The surface that the binder covers on the rhodanese domain of mouse dual specificity protein phosphatase 8 is largely nonpolar, assembled from several strands, part of a helix and the neighboring loops. The binder is a nanobody of 120 residues, numbered here sequentially along its chain rather than by an antibody scheme.

Target sequence: GPGGPLVIDSRSFVEYNSCHVLSSVNICCSKLVKRRLQQGKVTIAELIQPATRSQVDATEPQDVVVYDQSTRDASVLAADSFLSILLSKLDGCFDSVAILTGGFATFSSCFPGLCE

Starting nanobody: QVQLQESGGGLVQPGGSLRLSCAASGFTFYSFADNWVRQAPEKGLEWVSAIIQSGGRTYYKDSVKGRFTVSRDNAKNTLYLQMNSLKPEDAAQYYCAKLDIGSITGKIYRGQGTQVTVSS

Structure prediction before any mutation:
Amino acid sequence: GPGGPLVIDSRSFVEYNSCHVLSSVNICCSKLVKRRLQQGKVTIAELIQPATRSQVDATEPQDVVVYDQSTRDASVLAADSFLSILLSKLDGCFDSVAILTGGFATFSSCFPGLCE
Amino acid sequence: QVQLQESGGGLVQPGGSLRLSCAASGFTFYSFADNWVRQAPEKGLEWVSAIIQSGGRTYYKDSVKGRFTVSRDNAKNTLYLQMNSLKPEDAAQYYCAKLDIGSITGKIYRGQGTQVTVSS
Repeated sequence: GPGGPLVIDSRSFVEYNSCHVLSSVNICCSKLVKRRLQQGKVTIAELIQPATRSQVDATEPQDVVVYDQSTRDASVLAADSFLSILLSKLDGCFDSVAILTGGFATFSSCFPGLCE
Repeated sequence: QVQLQESGGGLVQPGGSLRLSCAASGFTFYSFADNWVRQAPEKGLEWVSAIIQSGGRTYYKDSVKGRFTVSRDNAKNTLYLQMNSLKPEDAAQYYCAKLDIGSITGKIYRGQGTQVTVSS
């Protein structure tokens, strides 16, 4: 879209707070969040709403990119992994959903200046 | 057809200045960041500077901070790198690069580059 994709960091709060892709929003990896997503007791919009009010401009994104620490290929993820569940839920909400191949490890190695 | 064309390189004395340009055409994706990277034989490919699409903030490798300025002219779809106080260690082939973070692979597009030579 015109304002660019929403970039989601799906790592723990500690990992995100330490260093993350510029302008990314954290959906914190936890057993509670995973269970509530699986059960439909929380929506993606509810999980990102506080961060998007504070960190993104008024343009509503239509595309999303998600990353964890190091996943290169989403097709080999366990079906019950947090990233797999998150990707499934995002696919229903956005025009396109993709992962950042190789996760934060690869991104930060290639573009250290685009991490904060 | 996507194209990036770098220009403005040349031979300069230490302490001199050059302004590099990168004309972009044919891009239909959102570029997460417009980057300058450089390649010298002994160091391989090295990230130099970026201007991000969201908010337009600028970022620099520590060794060039204060000497280099990245900017963008959206009307001309052109990225610039103003290089002042050039040092021999800045000599390299300079490339502009657009990062399509929205693709599955995080695809990087870049041109043929422009040569910067710094000699006394």

At the outset, the nanobody's CDR1 touches target residues including Pro5, Val21 and Phe107, its CDR2 meets target Leu22 and Leu114, and its CDR3 extends from target Val65 and Leu100 to Phe111. All structures and outcomes here are computed rather than measured, with each effect judged by comparing predicted interfaces. Each trial makes one substitution in the parent sequence, meaning the best design so far.

The first trial, A50E, replaces a CDR2 alanine that rests against target Leu114. The substitution is predicted to be deleterious and is dropped. The variant cannot be placed reliably on the target, but a plausible difficulty is that a larger, charged side chain would have to shed water beside a leucine.

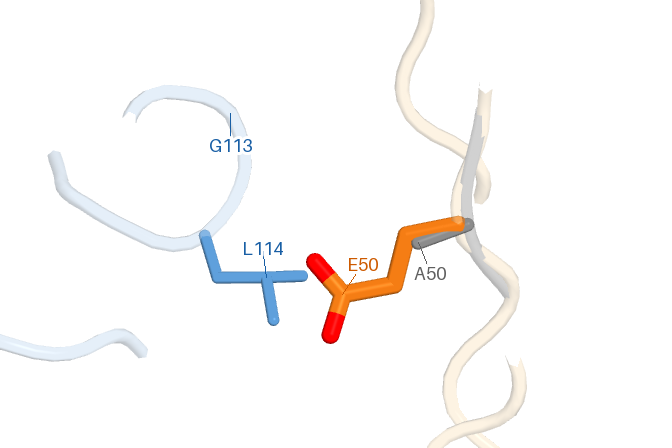
A50E near target Gly113 and Leu114, with the variant laid onto the earlier design's pose, the old side chain in gray, the new one in orange and target residues in blue. Here and below, any dashes link polar atoms that lie close in one sampled model; the text counts only contacts that most of the models share.

F32Y adds a hydroxyl to a CDR1 ring that lies against target Val21, Phe107 and Leu114. The predicted effect is neutral, and phenylalanine stays. Tyrosine trades target Leu114 for Val7 and forms a hydrogen bond to the backbone of target Leu22, while other binder contacts shift. Gains and losses may roughly cancel.

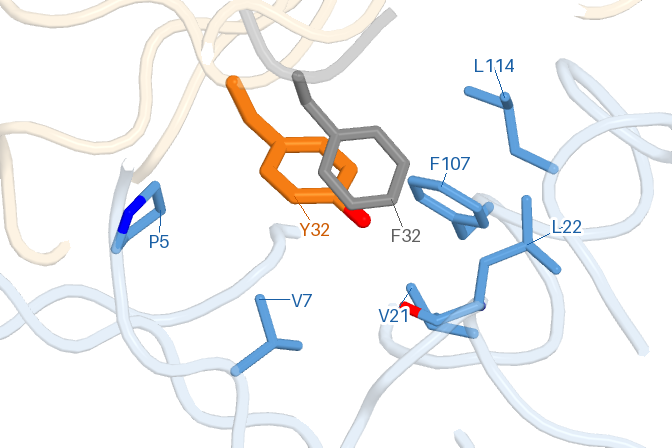
F32Y among target Pro5, Val7, Val21, Leu22, Phe107 and Leu114.

In CDR3, S103E changes a serine that only grazes target Ala98 and Ile99. This variant is predicted to bind worse and is set aside. No dependable arrangement of the complex emerges, so the cause is uncertain, although a long acidic side chain may sit poorly so near a nonpolar strand.

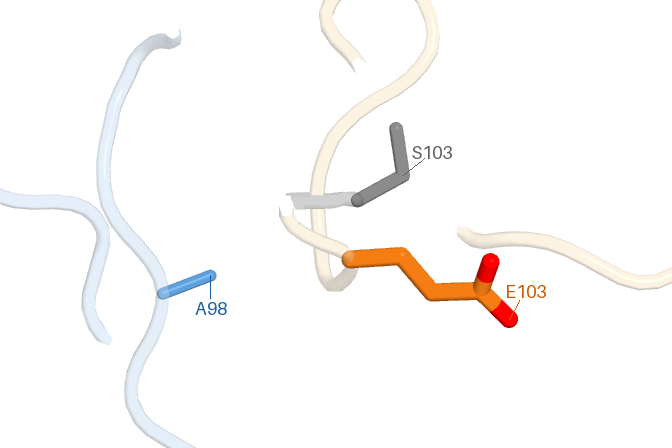
S103E beside target Ala98.

K107E reverses the charge of a CDR3 lysine that has no consistent contact with the target. It is predicted to be beneficial and enters the parent sequence. The glutamate merely brushes target Thr101. Farther away, binder Tyr30 and Ser54 gain hydrogen bonds to the backbone of target Gly1 and Gly3, respectively, and packing around target Phe107 and Leu114 changes. The glutamate's own contact does not explain the gain.

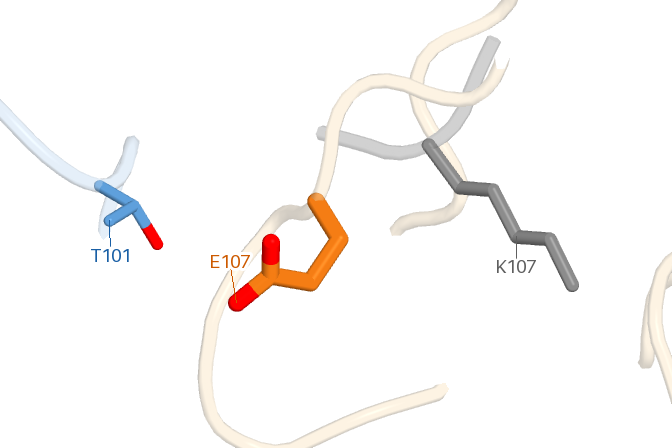
K107E beside target Thr101.

The next trial, I104R, alters a CDR3 isoleucine in marginal contact with target Val97 and Ala98. The variant is predicted to bind far better and becomes the parent sequence. Arginine forms a salt bridge with target Asp91, and its backbone hydrogen-bonds to that of target Ile99. Binder Leu99 regains a contact with target Phe107, while binder Tyr30 releases target Gly1. The benefit could come from the charge pair, the backbone pairing or the removal of a poorly buried hydrophobic group.

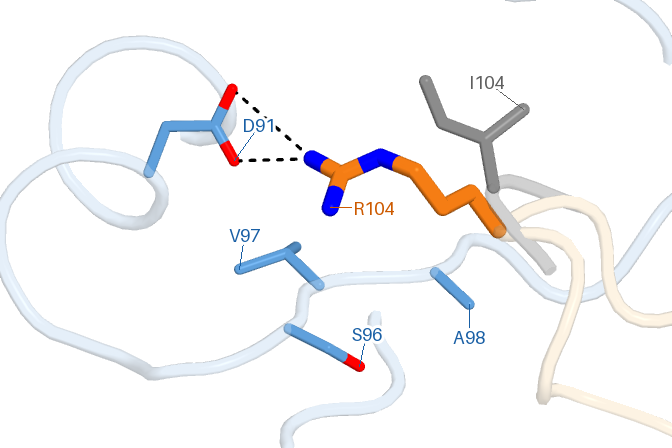
I104R with target Asp91, Ser96, Val97 and Ala98.

Y30R replaces a CDR1 tyrosine that leans on target Pro5 and Asp63. Predicted binding is essentially unchanged, so tyrosine remains. Arginine makes a salt bridge with the aspartate but gives up the proline. Charge pairs near solvent often yield little, because both partners are already well hydrated.

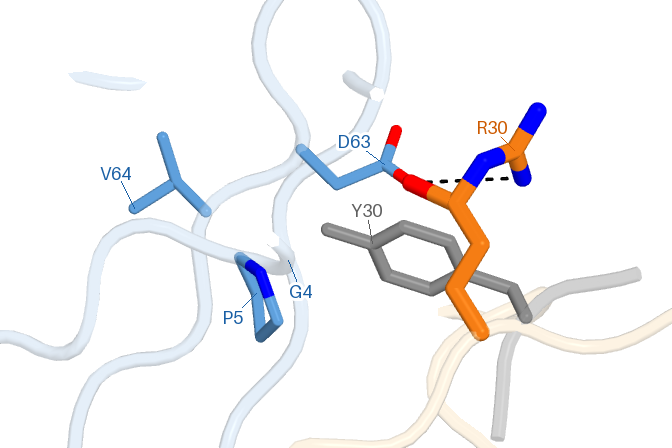
Y30R with target Gly4, Pro5, Asp63 and Val64.

Ser54 in CDR2 touches target Gly3 and hydrogen-bonds to its backbone, and S54Q lengthens this polar side chain. The substitution is predicted to be neutral and is not kept. Glutamine lies along target Gly3 and Gly4 without the hydrogen bond, apparently an even exchange.

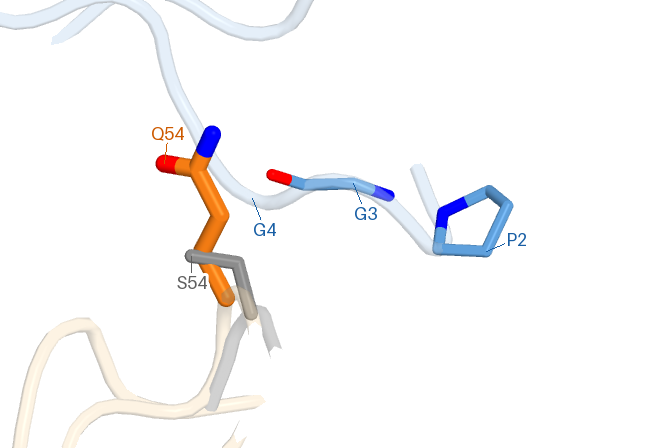
S54Q beside target Pro2, Gly3 and Gly4.

G106A adds a methyl group to a CDR3 glycine whose backbone is hydrogen-bonded to target Ile99 and Thr101. A large benefit is predicted, and alanine joins the parent sequence. The backbone bonds persist, and the residue now nestles against target Val65 and Leu100. The methyl probably fills a small hydrophobic space, and alanine may also restrain a flexible backbone. The gain comes even though binder Arg104 loses its salt bridge and binder Leu99 leaves target Phe107.

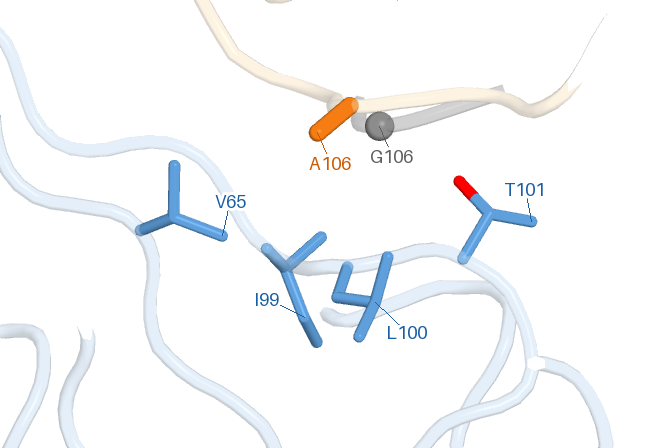
G106A with target Val65, Ile99, Leu100 and Thr101.

R104S shortens the CDR3 arginine, which now holds the target only through its backbone bond to Ile99. The variant is predicted to bind about equally well, and arginine is retained. Serine makes the same bond. In this parent sequence, then, a positive charge seems dispensable, and the advantage over isoleucine more likely lies in backbone pairing or polarity.

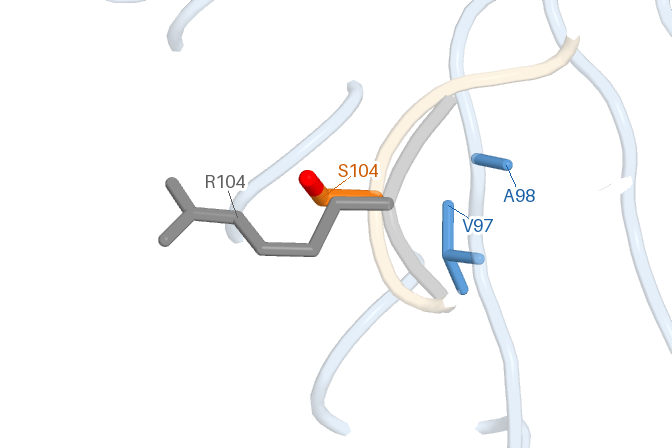
R104S near target Val97 and Ala98.

T105V exchanges a hydroxyl for a methyl on a CDR3 threonine that lightly touches target Ala98, Ile99 and Thr101. The change is predicted to be deleterious and is discarded. Valine makes the same faint contacts, but the interface shifts: despite some gains elsewhere, binder Phe32, Trp47 and Ala106 lose target Val21, Phe111 and Val65, respectively. Since the two side chains are similar in shape, the hydroxyl may help set the loop's position.

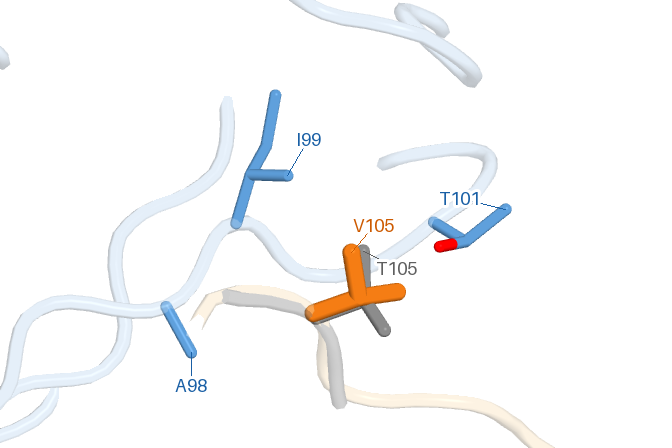
T105V alongside target Ala98, Ile99 and Thr101.

Back in CDR1, A33S modifies an alanine at the very edge of contact with target Leu114. The prediction is neutral, leaving the parent sequence as it is. Serine skims target Phe111 and Leu114, probably too loosely for the added hydroxyl to matter.

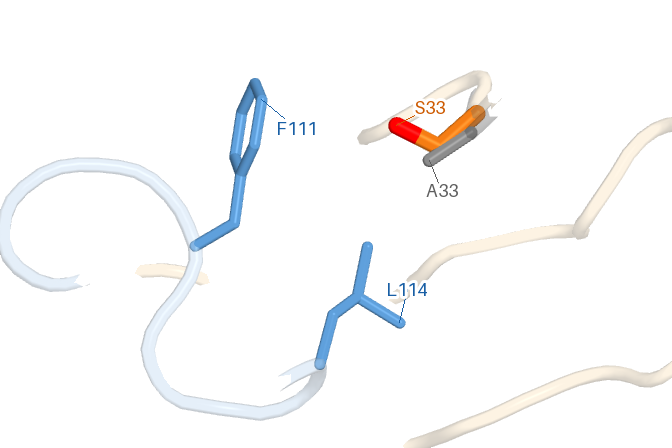
A33S near target Phe111 and Leu114.

N35H puts a ring in place of a CDR1 asparagine that sits against target Phe111. The variant is predicted to bind far worse and is rejected. Histidine reaches both Phe111 and Leu114 of the target, but binder Phe32, Trp47 and Leu99 lose target Val21, Phe111 and Leu100, respectively. The bulkier residue may act as a wedge, adding a contact at its neighbors' expense.

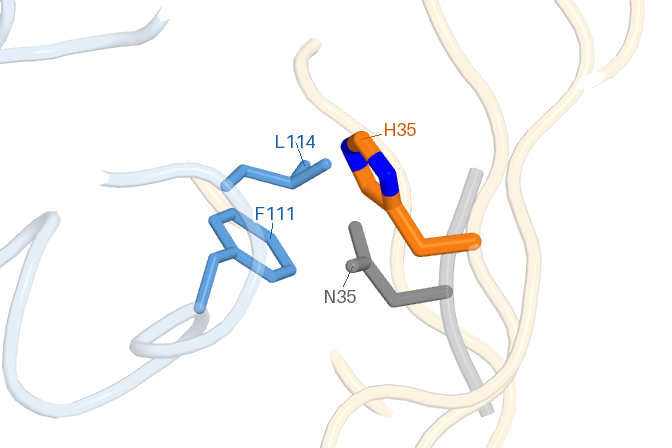
N35H with target Phe111 and Leu114.

R57N removes the charge from a CDR2 arginine with no regular partner on the target. It is predicted to be neutral and is not adopted. Asparagine finds no partner either, which suggests that the position lies outside the working interface.

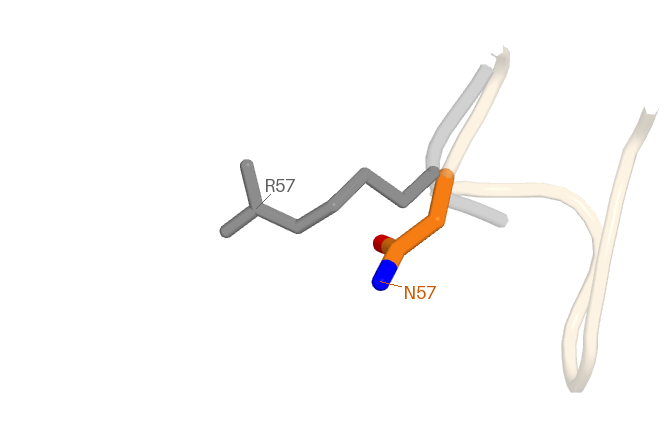
R57N, with no target residue close enough to be drawn.

E107N places an uncharged amide where the CDR3 glutamate brushes target Thr101. No appreciable change in binding is predicted, and glutamate stays. Asparagine forms a hydrogen bond to that threonine. A negative charge thus appears unnecessary, and the earlier gain may owe more to the removal of lysine.

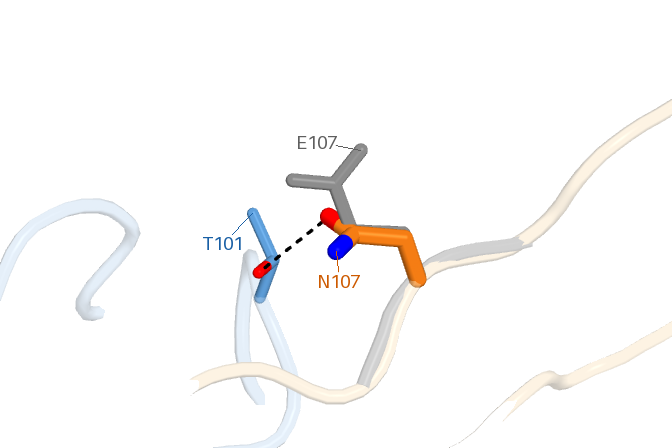
E107N beside target Thr101.

Y30H revisits the CDR1 tyrosine, which now both touches and hydrogen-bonds to target Asp63. The predicted result is neutral, and the parent sequence stands. Histidine has no persistent contact with the target. Together with the arginine variant, this suggests that engaging the aspartate contributes little.

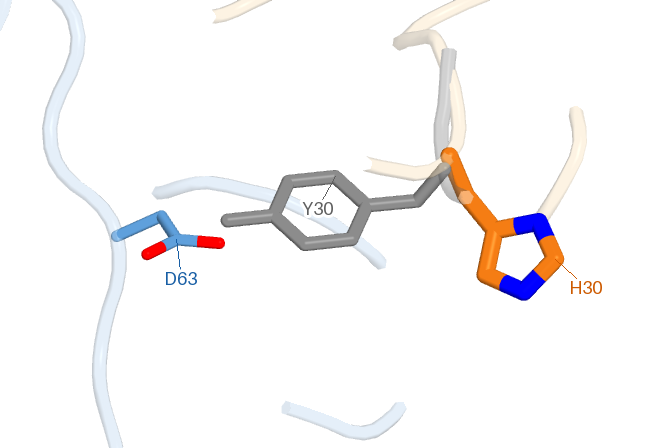
Y30H near target Asp63.

At the base of CDR3, A97W greatly enlarges an alanine that contacts target Phe111. The variant is predicted to bind about as well as the parent sequence and is not carried forward. Tryptophan covers target Cys110 as well as Phe111, while binder Phe32 loses target Val21 and binder Ser54 loses its hydrogen bond. Extra packing, here and elsewhere, may just offset those losses.

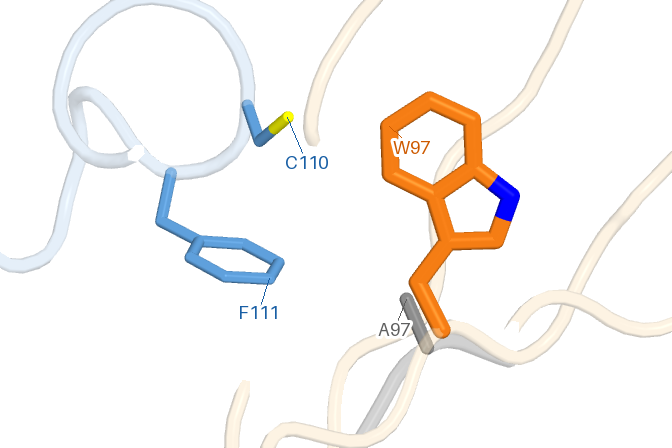
A97W with target Cys110 and Phe111.

I101R introduces a charge where a CDR3 isoleucine lies against target Pro5 and Val65. It is predicted to be strongly deleterious, so isoleucine remains. Arginine leaves both partners, hydrogen-bonds to target Val64 and Ser96, and touches target Ala98. Binder Phe32 and Ser54 also lose contacts. The new polar bonds, which compete with water, probably cannot repay the lost hydrophobic packing.

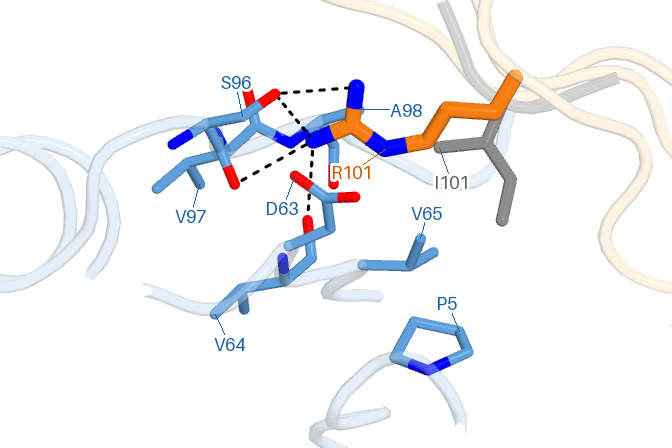
I101R among target Pro5, Asp63, Val64, Val65, Ser96, Val97 and Ala98.

F32Y is tried again, now that the CDR1 phenylalanine is surrounded by target Pro5, Val7, Val21 and Phe107. Here the variant is predicted to bind worse and is dropped. Of those partners, tyrosine keeps only the proline. The ring's setting has changed since the earlier, neutral trial, and this nonpolar niche may no longer allow an arrangement that satisfies the hydroxyl.

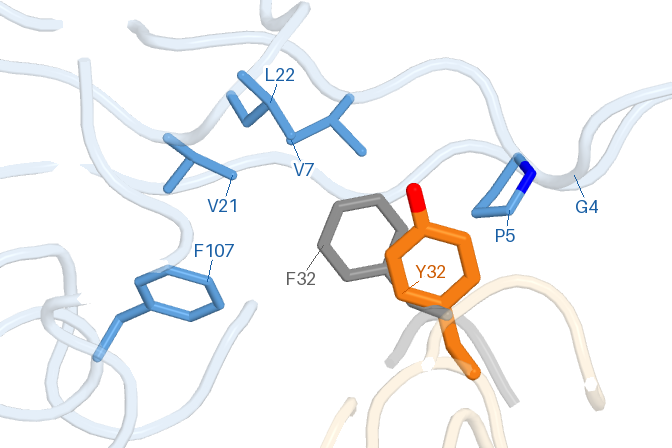
F32Y among target Gly4, Pro5, Val7, Val21, Leu22 and Phe107.

E107Y substitutes an aromatic ring for the CDR3 glutamate that just reaches target Thr101. Predicted binding is far worse, and the substitution is not kept. Tyrosine lies against the threonine with no other change in contacts, so these do not explain the size of the penalty. Across the variants at this position, a moderately sized polar side chain seems preferable to lysine or a bulky ring.

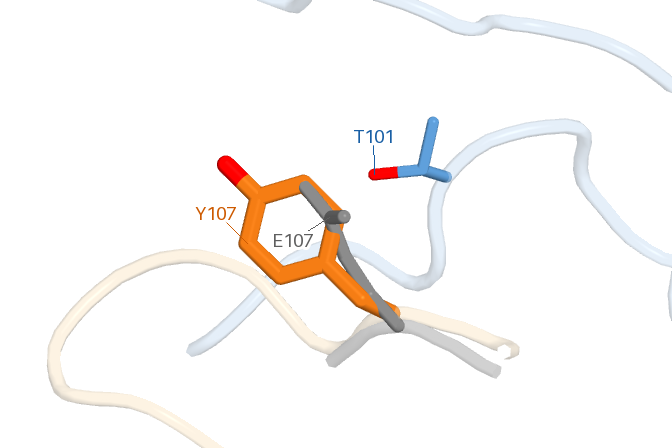
E107Y beside target Thr101.

The best design overall carries K107E, I104R and G106A, all in CDR3. It is predicted to bind far better than the starting nanobody, and its interface is modelled with confidence.

Final nanobody: QVQLQESGGGLVQPGGSLRLSCAASGFTFYSFADNWVRQAPEKGLEWVSAIIQSGGRTYYKDSVKGRFTVSRDNAKNTLYLQMNSLKPEDAAQYYCAKLDIGSRTAEIYRGQGTQVTVSS

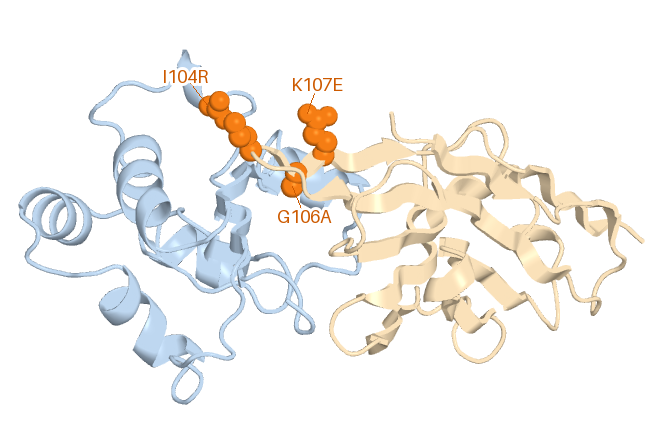
The whole final complex, with the target in pale blue, the binder in pale orange and the side chains that differ from the start as orange spheres.

On this target, the predictions favor a CDR3 whose backbone pairs with target Ile99 and Thr101 through binder positions 104 and 106. Closely fitted nonpolar groups support that pairing: binder Ala106 against target Val65 and Leu100, and binder Ile101 against target Pro5 and Val65. The adjoining binder positions do best with polar residues, namely arginine or serine at 104, threonine at 105, and glutamate or asparagine at 107. Beyond this loop, the favored design seats binder Phe32 among target Pro5, Val7, Val21 and Phe107, and keeps compact residues, Asn35 and Ala50, against target Phe111 and Leu114. Binder Trp47, Tyr59 and Ile108 also cover that region, although no trial tests them.

Binder positions 30, 33, 54, 57 and 97 tolerate the substitutions tried without gaining from them. The predictions argue against glutamate at binder positions 50 and 103, arginine at 101, valine at 105, histidine at 35, lysine or tyrosine at 107, and a hydroxyl on the enclosed ring at 32. In general, they favor preserving backbone pairing and snug hydrophobic packing over adding a side-chain hydrogen bond or salt bridge.